The target was 5-carboxymethyl-2-hydroxymuconate isomerase from Rhodobacterales, or possibly one domain of it, and the binder was a nanobody (VHH).

Target sequence: MPHADLKYSPDLSFDPQAMFTAIEQTILAHDSGSGDCKCRSYPAEASNHTHLLIEISMLTKPHRDEAFTRTLRDAIAAAVKHHLTQSCYISLAITYSDAMYLTDRHDVG

Starting nanobody: QVQLVESGGGLVQVGGSLRLSCVVSGSTFSLYVIGWYRQAPGKRREMVADIIGLSLTYYAGSVKGRFTISRDNAKKTSYLQMNNVKPEDTGVYYCRLLTASTYWGQGTQVTVSS

Computed backbone of the complex, before any changes:
Amino acid sequence: MPHADLKYSPDLSFDPQAMFTAIEQTILAHDSGSGDCKCRSYPAEASNHTHLLIEISMLTKPHRDEAFTRTLRDAIAAAVKHHLTQSCYISLAITYSDAMYLTDRHDVG
Amino acid sequence: QVQLVESGGGLVQVGGSLRLSCVVSGSTFSLYVIGWYRQAPGKRREMVADIIGLSLTYYAGSVKGRFTISRDNAKKTSYLQMNNVKPEDTGVYYCRLLTASTYWGQGTQVTVSS
Repeated sequence: MPHADLKYSPDLSFDPQAMFTAIEQTILAHDSGSGDCKCRSYPAEASNHTHLLIEISMLTKPHRDEAFTRTLRDAIAAAVKHHLTQSCYISLAITYSDAMYLTDRHDVG
Repeated sequence: QVQLVESGGGLVQVGGSLRLSCVVSGSTFSLYVIGWYRQAPGKRREMVADIIGLSLTYYAGSVKGRFTISRDNAKKTSYLQMNNVKPEDTGVYYCRLLTASTYWGQGTQVTVSS
């Protein structure tokens, strides 16, 4: 149940659906049991510098150790850079859930 | 102990075809981020093609429609099919594997002659 939040300066332009697909496919390649990644983009109302901050949250699991996380972080960064045509700062953080995190599906029959 | 070995380079005439191979050894993981870069004399090393994740492929604009990247995870091999080559394609071609570290091959020379 990963989530990805893309927070960026308003002078950056990119195709958000292509970016979301790249992030999701990269996560699934490294962890096929992760399920769908829910992605969102947030252009800043005001900002300084040209930048993209990507925050990815995932469930805590034993196989998601430091080596796994470094591999995934760098793979996602590589994928994201293919969709950026402007020079910018890029920051990417992967965080893991604590015990108070709820993930659920609401279905309307 | 991860090694990348490129092969298949050489002399090719303009409009011809060439297939490059990159065999990865010493790795226990799949080739989820593998690509090809090239460097012409006096220029920086530049991306030619990448495979990222399950099936995403990316190409430099100058090679789109002419080059095709593929991989065979069972053989730990990536391929670059170069069709309709141009003089501008001349350079040393490097395989790159990205994991927790970046690994490069030693390169294979491609020379396009008229």

The site lay on two helical stretches of the target, A22 to H30 and A67 to H83, where small alanines sat among polar side chains. Numbering is sequential along each chain and follows no antibody scheme. All structures and binding effects described here were computed, not measured.

At the start, the nanobody's CDR1 placed Y32 against target A29 and H30, and V33 against A75. Framework M47 and CDR2 residues D50 and Y58 gathered around target H82, with D50 hydrogen-bonding to it and Y58 to H83. Also in CDR2, I52 met target A79, while L56 met A22 and Q25. In CDR3, L98 rested on target D74 and the A100 backbone hydrogen-bonded to T71. Each variant was made from, and compared with, the best design so far, called the template.

## Variant 1: I52F/T99D

The calculation had no real preference between I52F/T99D and the starting design, which remained the template. The phenylalanine extended binder position 52 from target A79 to A78 and H82. In CDR3, T99 had grazed target T71 and D74, whereas aspartate grazed only T71. The broader ring contact brought the pair no net gain.

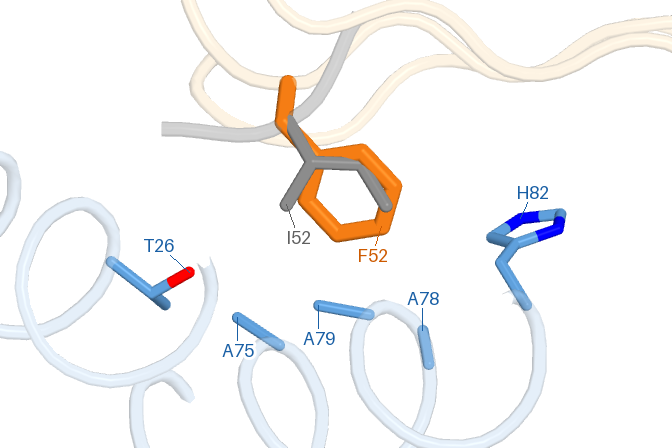
I52F near target A78, A79 and H82, with the old side chain gray, the new one orange and target residues blue. Throughout, dashed lines are the polar contacts of just the one model drawn; some don't hold up in repeat predictions, and the text doesn't count them.

## Variant 2: L31G/S55N

L31G/S55N was favored by the calculation and became the template. Neither original residue had touched the target steadily. G31 in CDR1 now brushed target A29 and H30, while N55 in CDR2 still made no lasting contact. Glycine may have let the loop settle closer, but such faint contacts explained little.

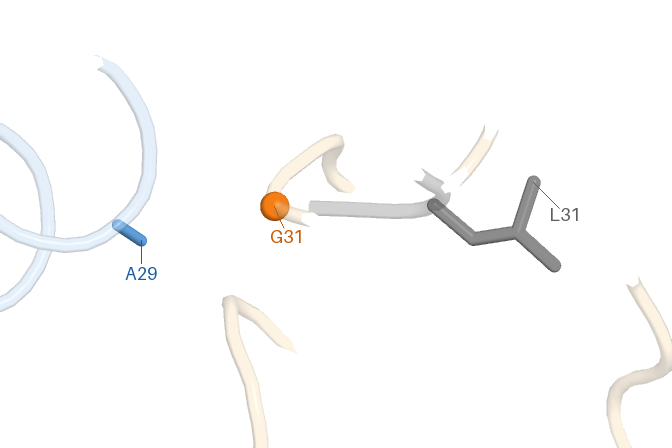
L31G near target A29, with the old binder laid onto the new pose.

## Variant 3: Y32W/I52Y

The calculation strongly disfavored Y32W/I52Y. In this template, binder Y32 lay against target H30 and T71, and I52 against T26 and A79. The variant had no reliable binding pose from which to read new contacts. Both replacements added bulk, so crowding was one possible cause.

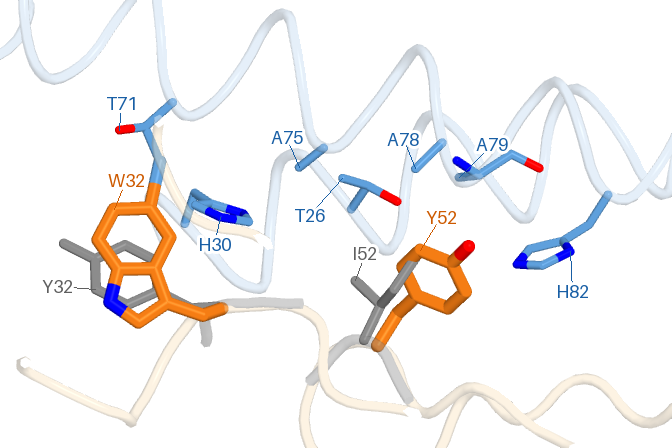
Y32W and I52Y among target T26, H30, T71 and A79.

## Variant 4: V33A/L98I

V33A/L98I was heavily disfavored and could not be placed on the target with confidence. Binder V33 had covered target A75, and L98 had rested on D74. Alanine may have been too short to reach a partner as small as A75, though isoleucine's different branching could also have mattered.

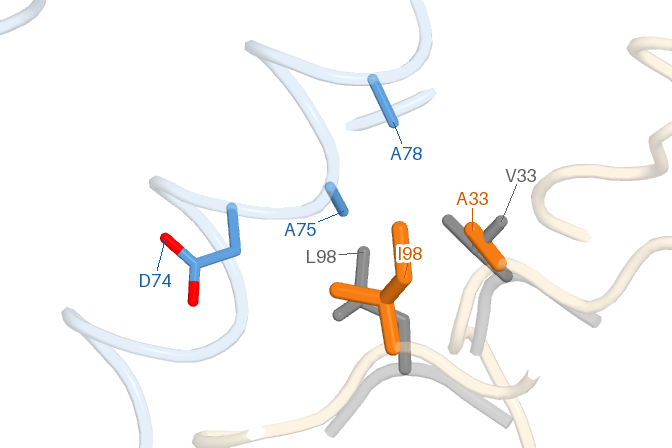
V33A and L98I beside target D74, A75 and A78.

## Variant 5: I52L/T99S

With I52L/T99S, the calculation swung sharply against the design and settled on no convincing pose. Leucine kept the size of binder I52 but moved its branch point, perhaps spoiling the fit to target T26 and A79. Serine removed a methyl group from T99, which had only skimmed T71 and D74.

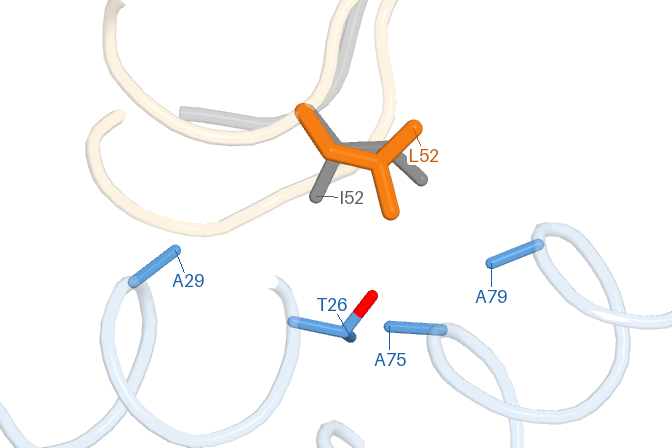
I52L near target T26 and A79.

## Variant 6: D50R/T99D

D50R/T99D was strongly disfavored, and its placement was uncertain. Arginine put a long, positive side chain where the binder's short D50 had packed and hydrogen-bonded against target H82. Since T99D had been tolerated in variant 1, D50R was the likelier cause.

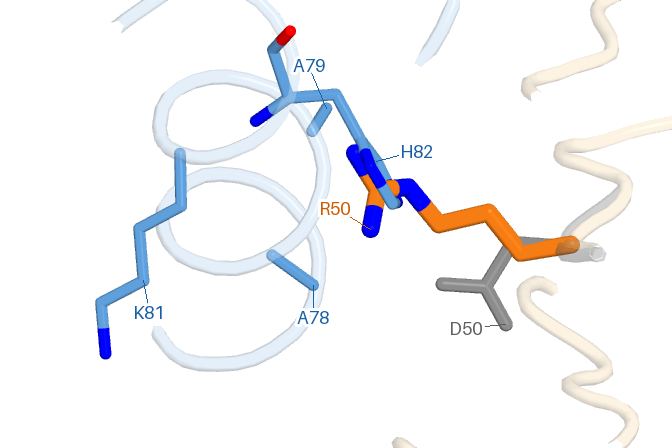
D50R near target A78, K81 and H82, with the variant laid onto the earlier pose.

## Variant 7: L56F/L98G

The calculation also heavily disfavored L56F/L98G, leaving no trustworthy pose. Binder L56 had touched target A22, where a rigid ring might not have fitted. Glycine removed the side chain that had leaned on target D74. Either change could have been responsible.

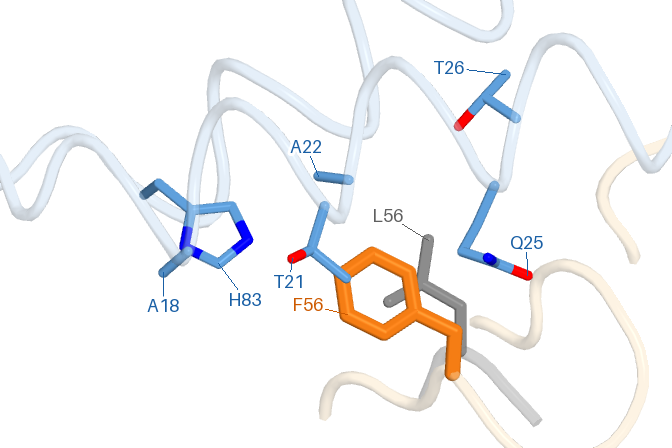
L56F near target A22, Q25 and T26.

## Variant 8: Y32L/L98I

Y32L/L98I was strongly favored by the calculation and became the new template. Where the binder's tyrosine had packed against target H30 and T71, leucine only brushed them, and I98 kept the contact with D74. Less bulk may have let the surfaces seat better, though the contacts did not show which replacement helped. The result also pointed to V33A as the likelier problem in variant 4.

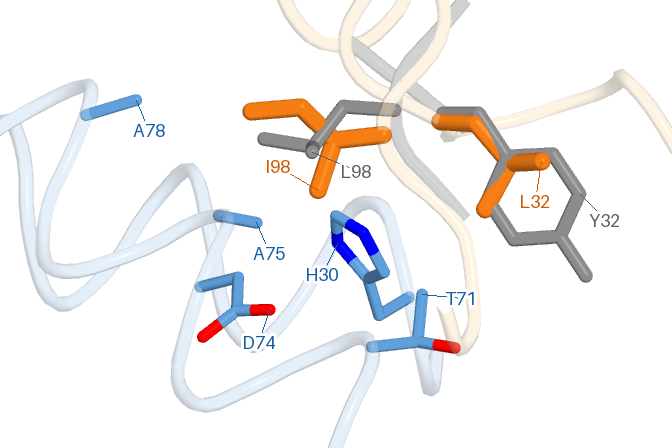
Y32L and L98I near target H30, T71 and D74.

## Variant 9: G31N/I52N

G31N/I52N was disfavored by a wide margin, with no dependable pose. Asparagine added a side chain to binder position 31, beside target A29 and H30. At position 52, it replaced the hydrocarbon lying on T26 and A79 with an amide, which would be costly to bury without a hydrogen-bond partner.

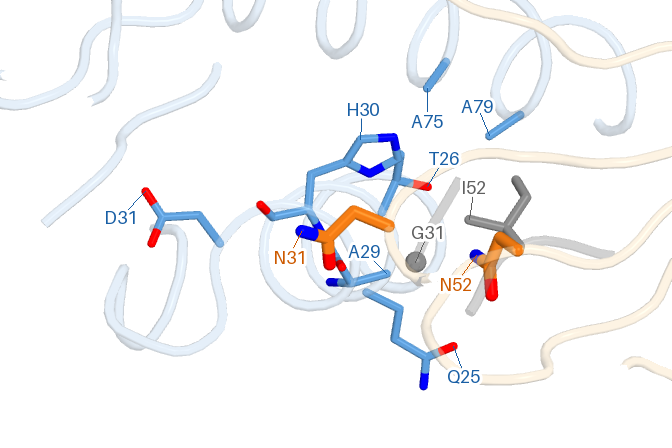
G31N and I52N near target T26, A29, H30 and A79, with the variant laid onto the earlier pose.

## Variant 10: D50E/G53M

The calculation strongly disfavored D50E/G53M and could not position it reliably. Glutamate kept the charge of binder D50, but its extra length may have upset the hydrogen bond to target H82. Methionine also demanded space in CDR2, where G53 had just skimmed target A29.

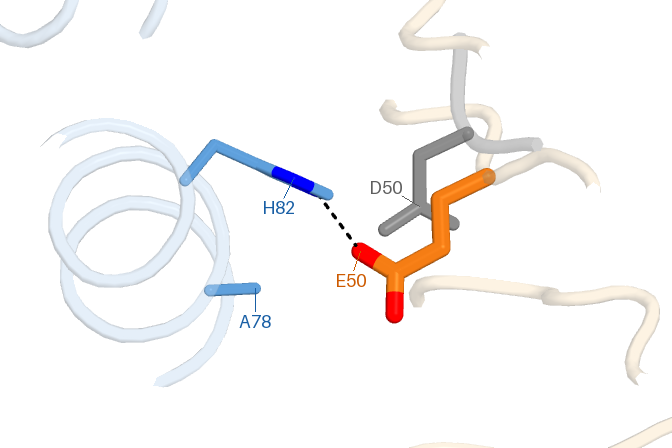
D50E beside target A78 and H82.

## Variant 11: G53Y/Y58H

G53Y/Y58H was likewise heavily disfavored and lacked a credible pose. Again a large residue replaced binder G53 near target A29, suggesting that room there was limited. Histidine was also shorter than Y58, and may not have reproduced its packing on target H82 and H83 or its hydrogen bond to H83.

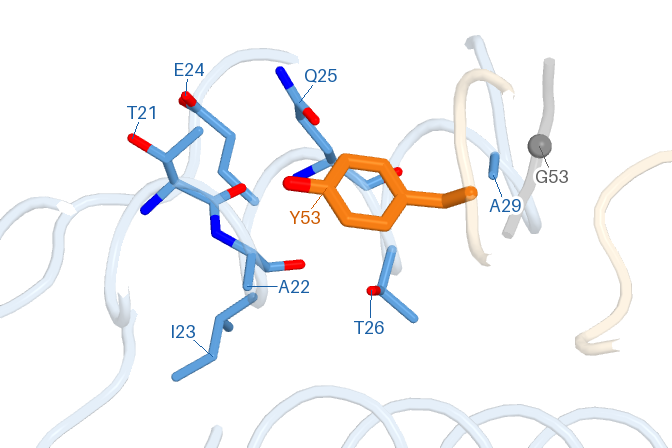
G53Y near target Q25, T26 and A29, with the variant laid onto the earlier pose.

## Variant 12: L32M/T99K

For L32M/T99K, the calculation was strongly unfavorable. Binder M32 packed on target T71, which leucine had only brushed along with H30. The light contacts of position 99 moved from target R70 and T71 to T71 and D74. The G31 backbone gained a hydrogen bond to target H30, but A100 lost its packing on A67. This suggested a shifted fit, without clearly explaining so large a loss.

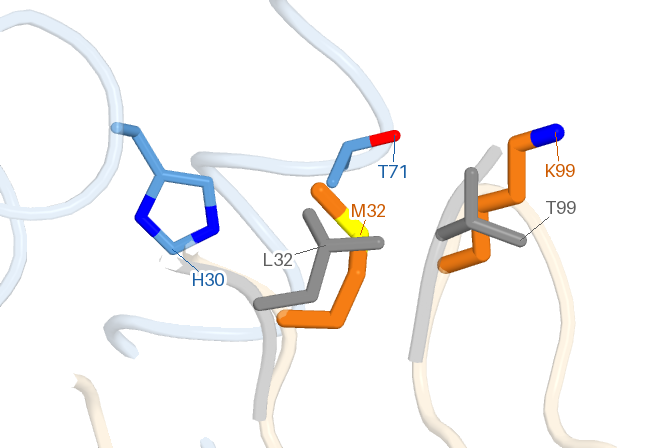
L32M and T99K near target H30 and T71.

## Variant 13: I52F/T99D

I52F/T99D, made on the current template, was favored by the calculation and carried forward. Binder position 52 traded contact with target T26 and A79 for contact with A78, A79 and H82, plausibly because the alanines offered the ring a flat nonpolar bed. D99 grazed T71 but no longer R70. The same pair had been neutral in variant 1, so its value apparently depended on the intervening replacements.

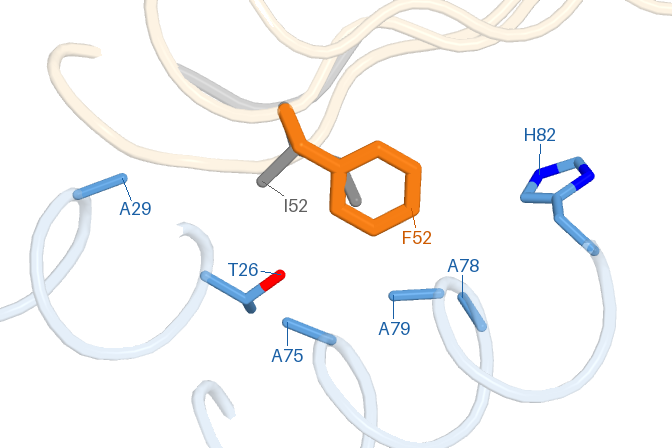
I52F near target T26, A78, A79 and H82.

## Variant 14: L56F/I98K

L56F/I98K was strongly disfavored, and no pose was convincing. Lysine at binder position 98 might have paired with target D74, but the swap also gave up isoleucine's compact packing there. L56F, beside target A22, had now appeared in two poor variants, though never alone.

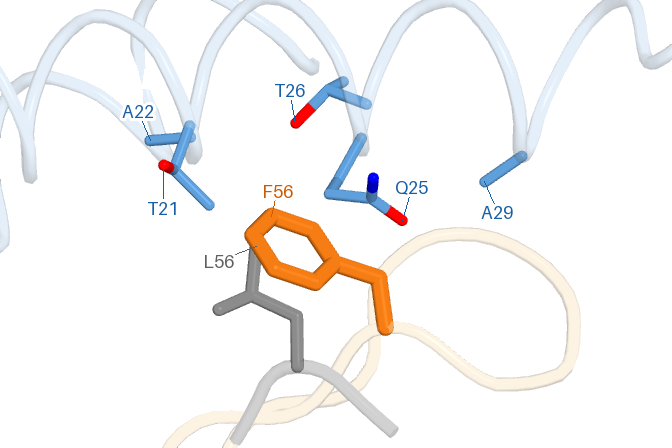
L56F near target A22, Q25 and T26.

## Variant 15: F52L/I98L

The calculation disfavored F52L/I98L by a large margin. In place of the ring's packing on target A78, A79 and H82, binder L52 made only glancing contact with T26 and A79. L98 still met target D74, and binder L54 gained contact with Q25, which evidently did not compensate.

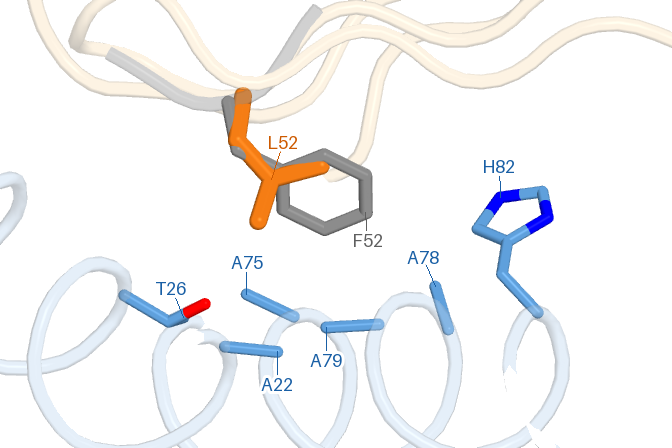
F52L near target T26, A78, A79 and H82.

## Variant 16: F52L/Y58F

F52L/Y58F was heavily disfavored, with no reliable placement. It removed both the binder's ring over target A78, A79 and H82 and the Y58 hydroxyl, the likely hydrogen-bond partner of H83. Because leucine at 52 had already accompanied large losses, the hydroxyl's own worth remained unclear.

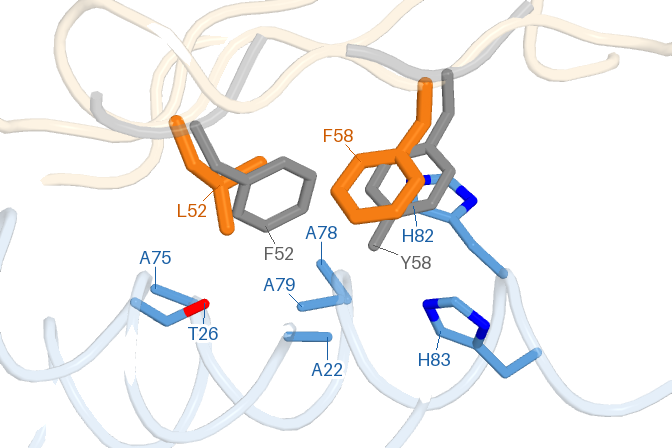
F52L and Y58F near target A79, H82 and H83.

## Variant 17: G31L/D99T

G31L/D99T restored two starting residues and was strongly disfavored by the calculation. No pose could be trusted. Binder G31 had only brushed target A29 and H30, and D99 only T71, so lost contacts hardly explained the drop. The altered loops may have come to depend on one or both residues.

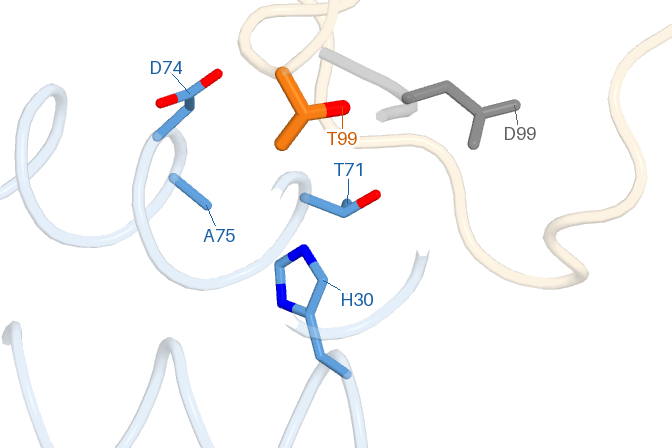
D99T near target T71 and D74, with the variant laid onto the earlier pose.

## Variant 18: F52I/I98L

The calculation disfavored F52I/I98L, plainly but less severely. Binder I52 returned to target T26 and A79, giving up A78 and H82, while L98 stayed on D74. This variant differed from variant 15 only at position 52, so isoleucine was preferred to leucine there, probably because it packed where leucine merely grazed.

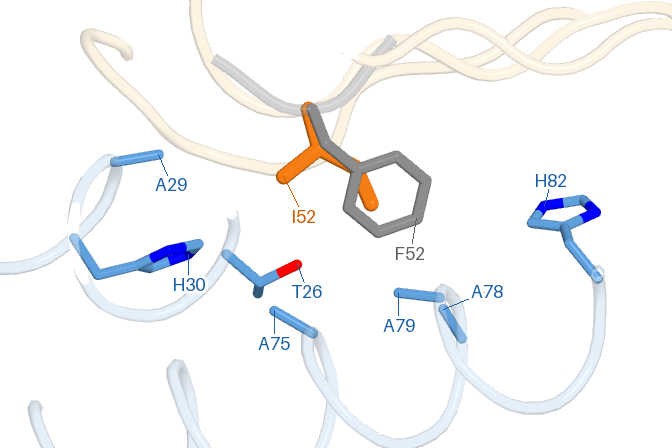
F52I near target T26, A78, A79 and H82.

## What the predictions favor

The best design was variant 13, carrying L31G/Y32L/I52F/S55N/L98I/T99D. The calculation strongly favored it over the start, and its predicted interface was confident.

Final nanobody: QVQLVESGGGLVQVGGSLRLSCVVSGSTFSGLVIGWYRQAPGKRREMVADIFGLNLTYYAGSVKGRFTISRDNAKKTSYLQMNNVKPEDTGVYYCRLIDASTYWGQGTQVTVSS

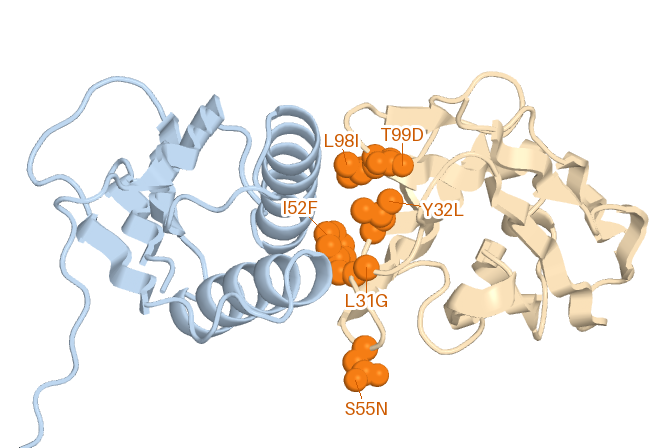
The final complex, with the target pale blue, the binder pale orange and side chains changed from the start as orange spheres.

The predictions favored close nonpolar packing along the target's helices: binder V33 on A75, F52 over A78, A79 and H82, L56 on A22, and I98 on D74. Around target H82 and H83, the best design kept M47 for packing, with the short acid D50 and the aromatic Y58 supplying hydrogen bonds. Binder A100 packed on target A67 and bonded to T71 through its backbone. At the margins, the preferred combination had glycine at binder positions 31 and 53, leucine at 32 and aspartate at 99.

Replacements were always paired, so individual blame was mostly inferred. With that caution, the predictions argued against leucine or polar residues at binder position 52, longer side chains at 50, bulk at 31 or 53, a ring at 56, shrinking V33, replacing Y58, and glycine or lysine at 98.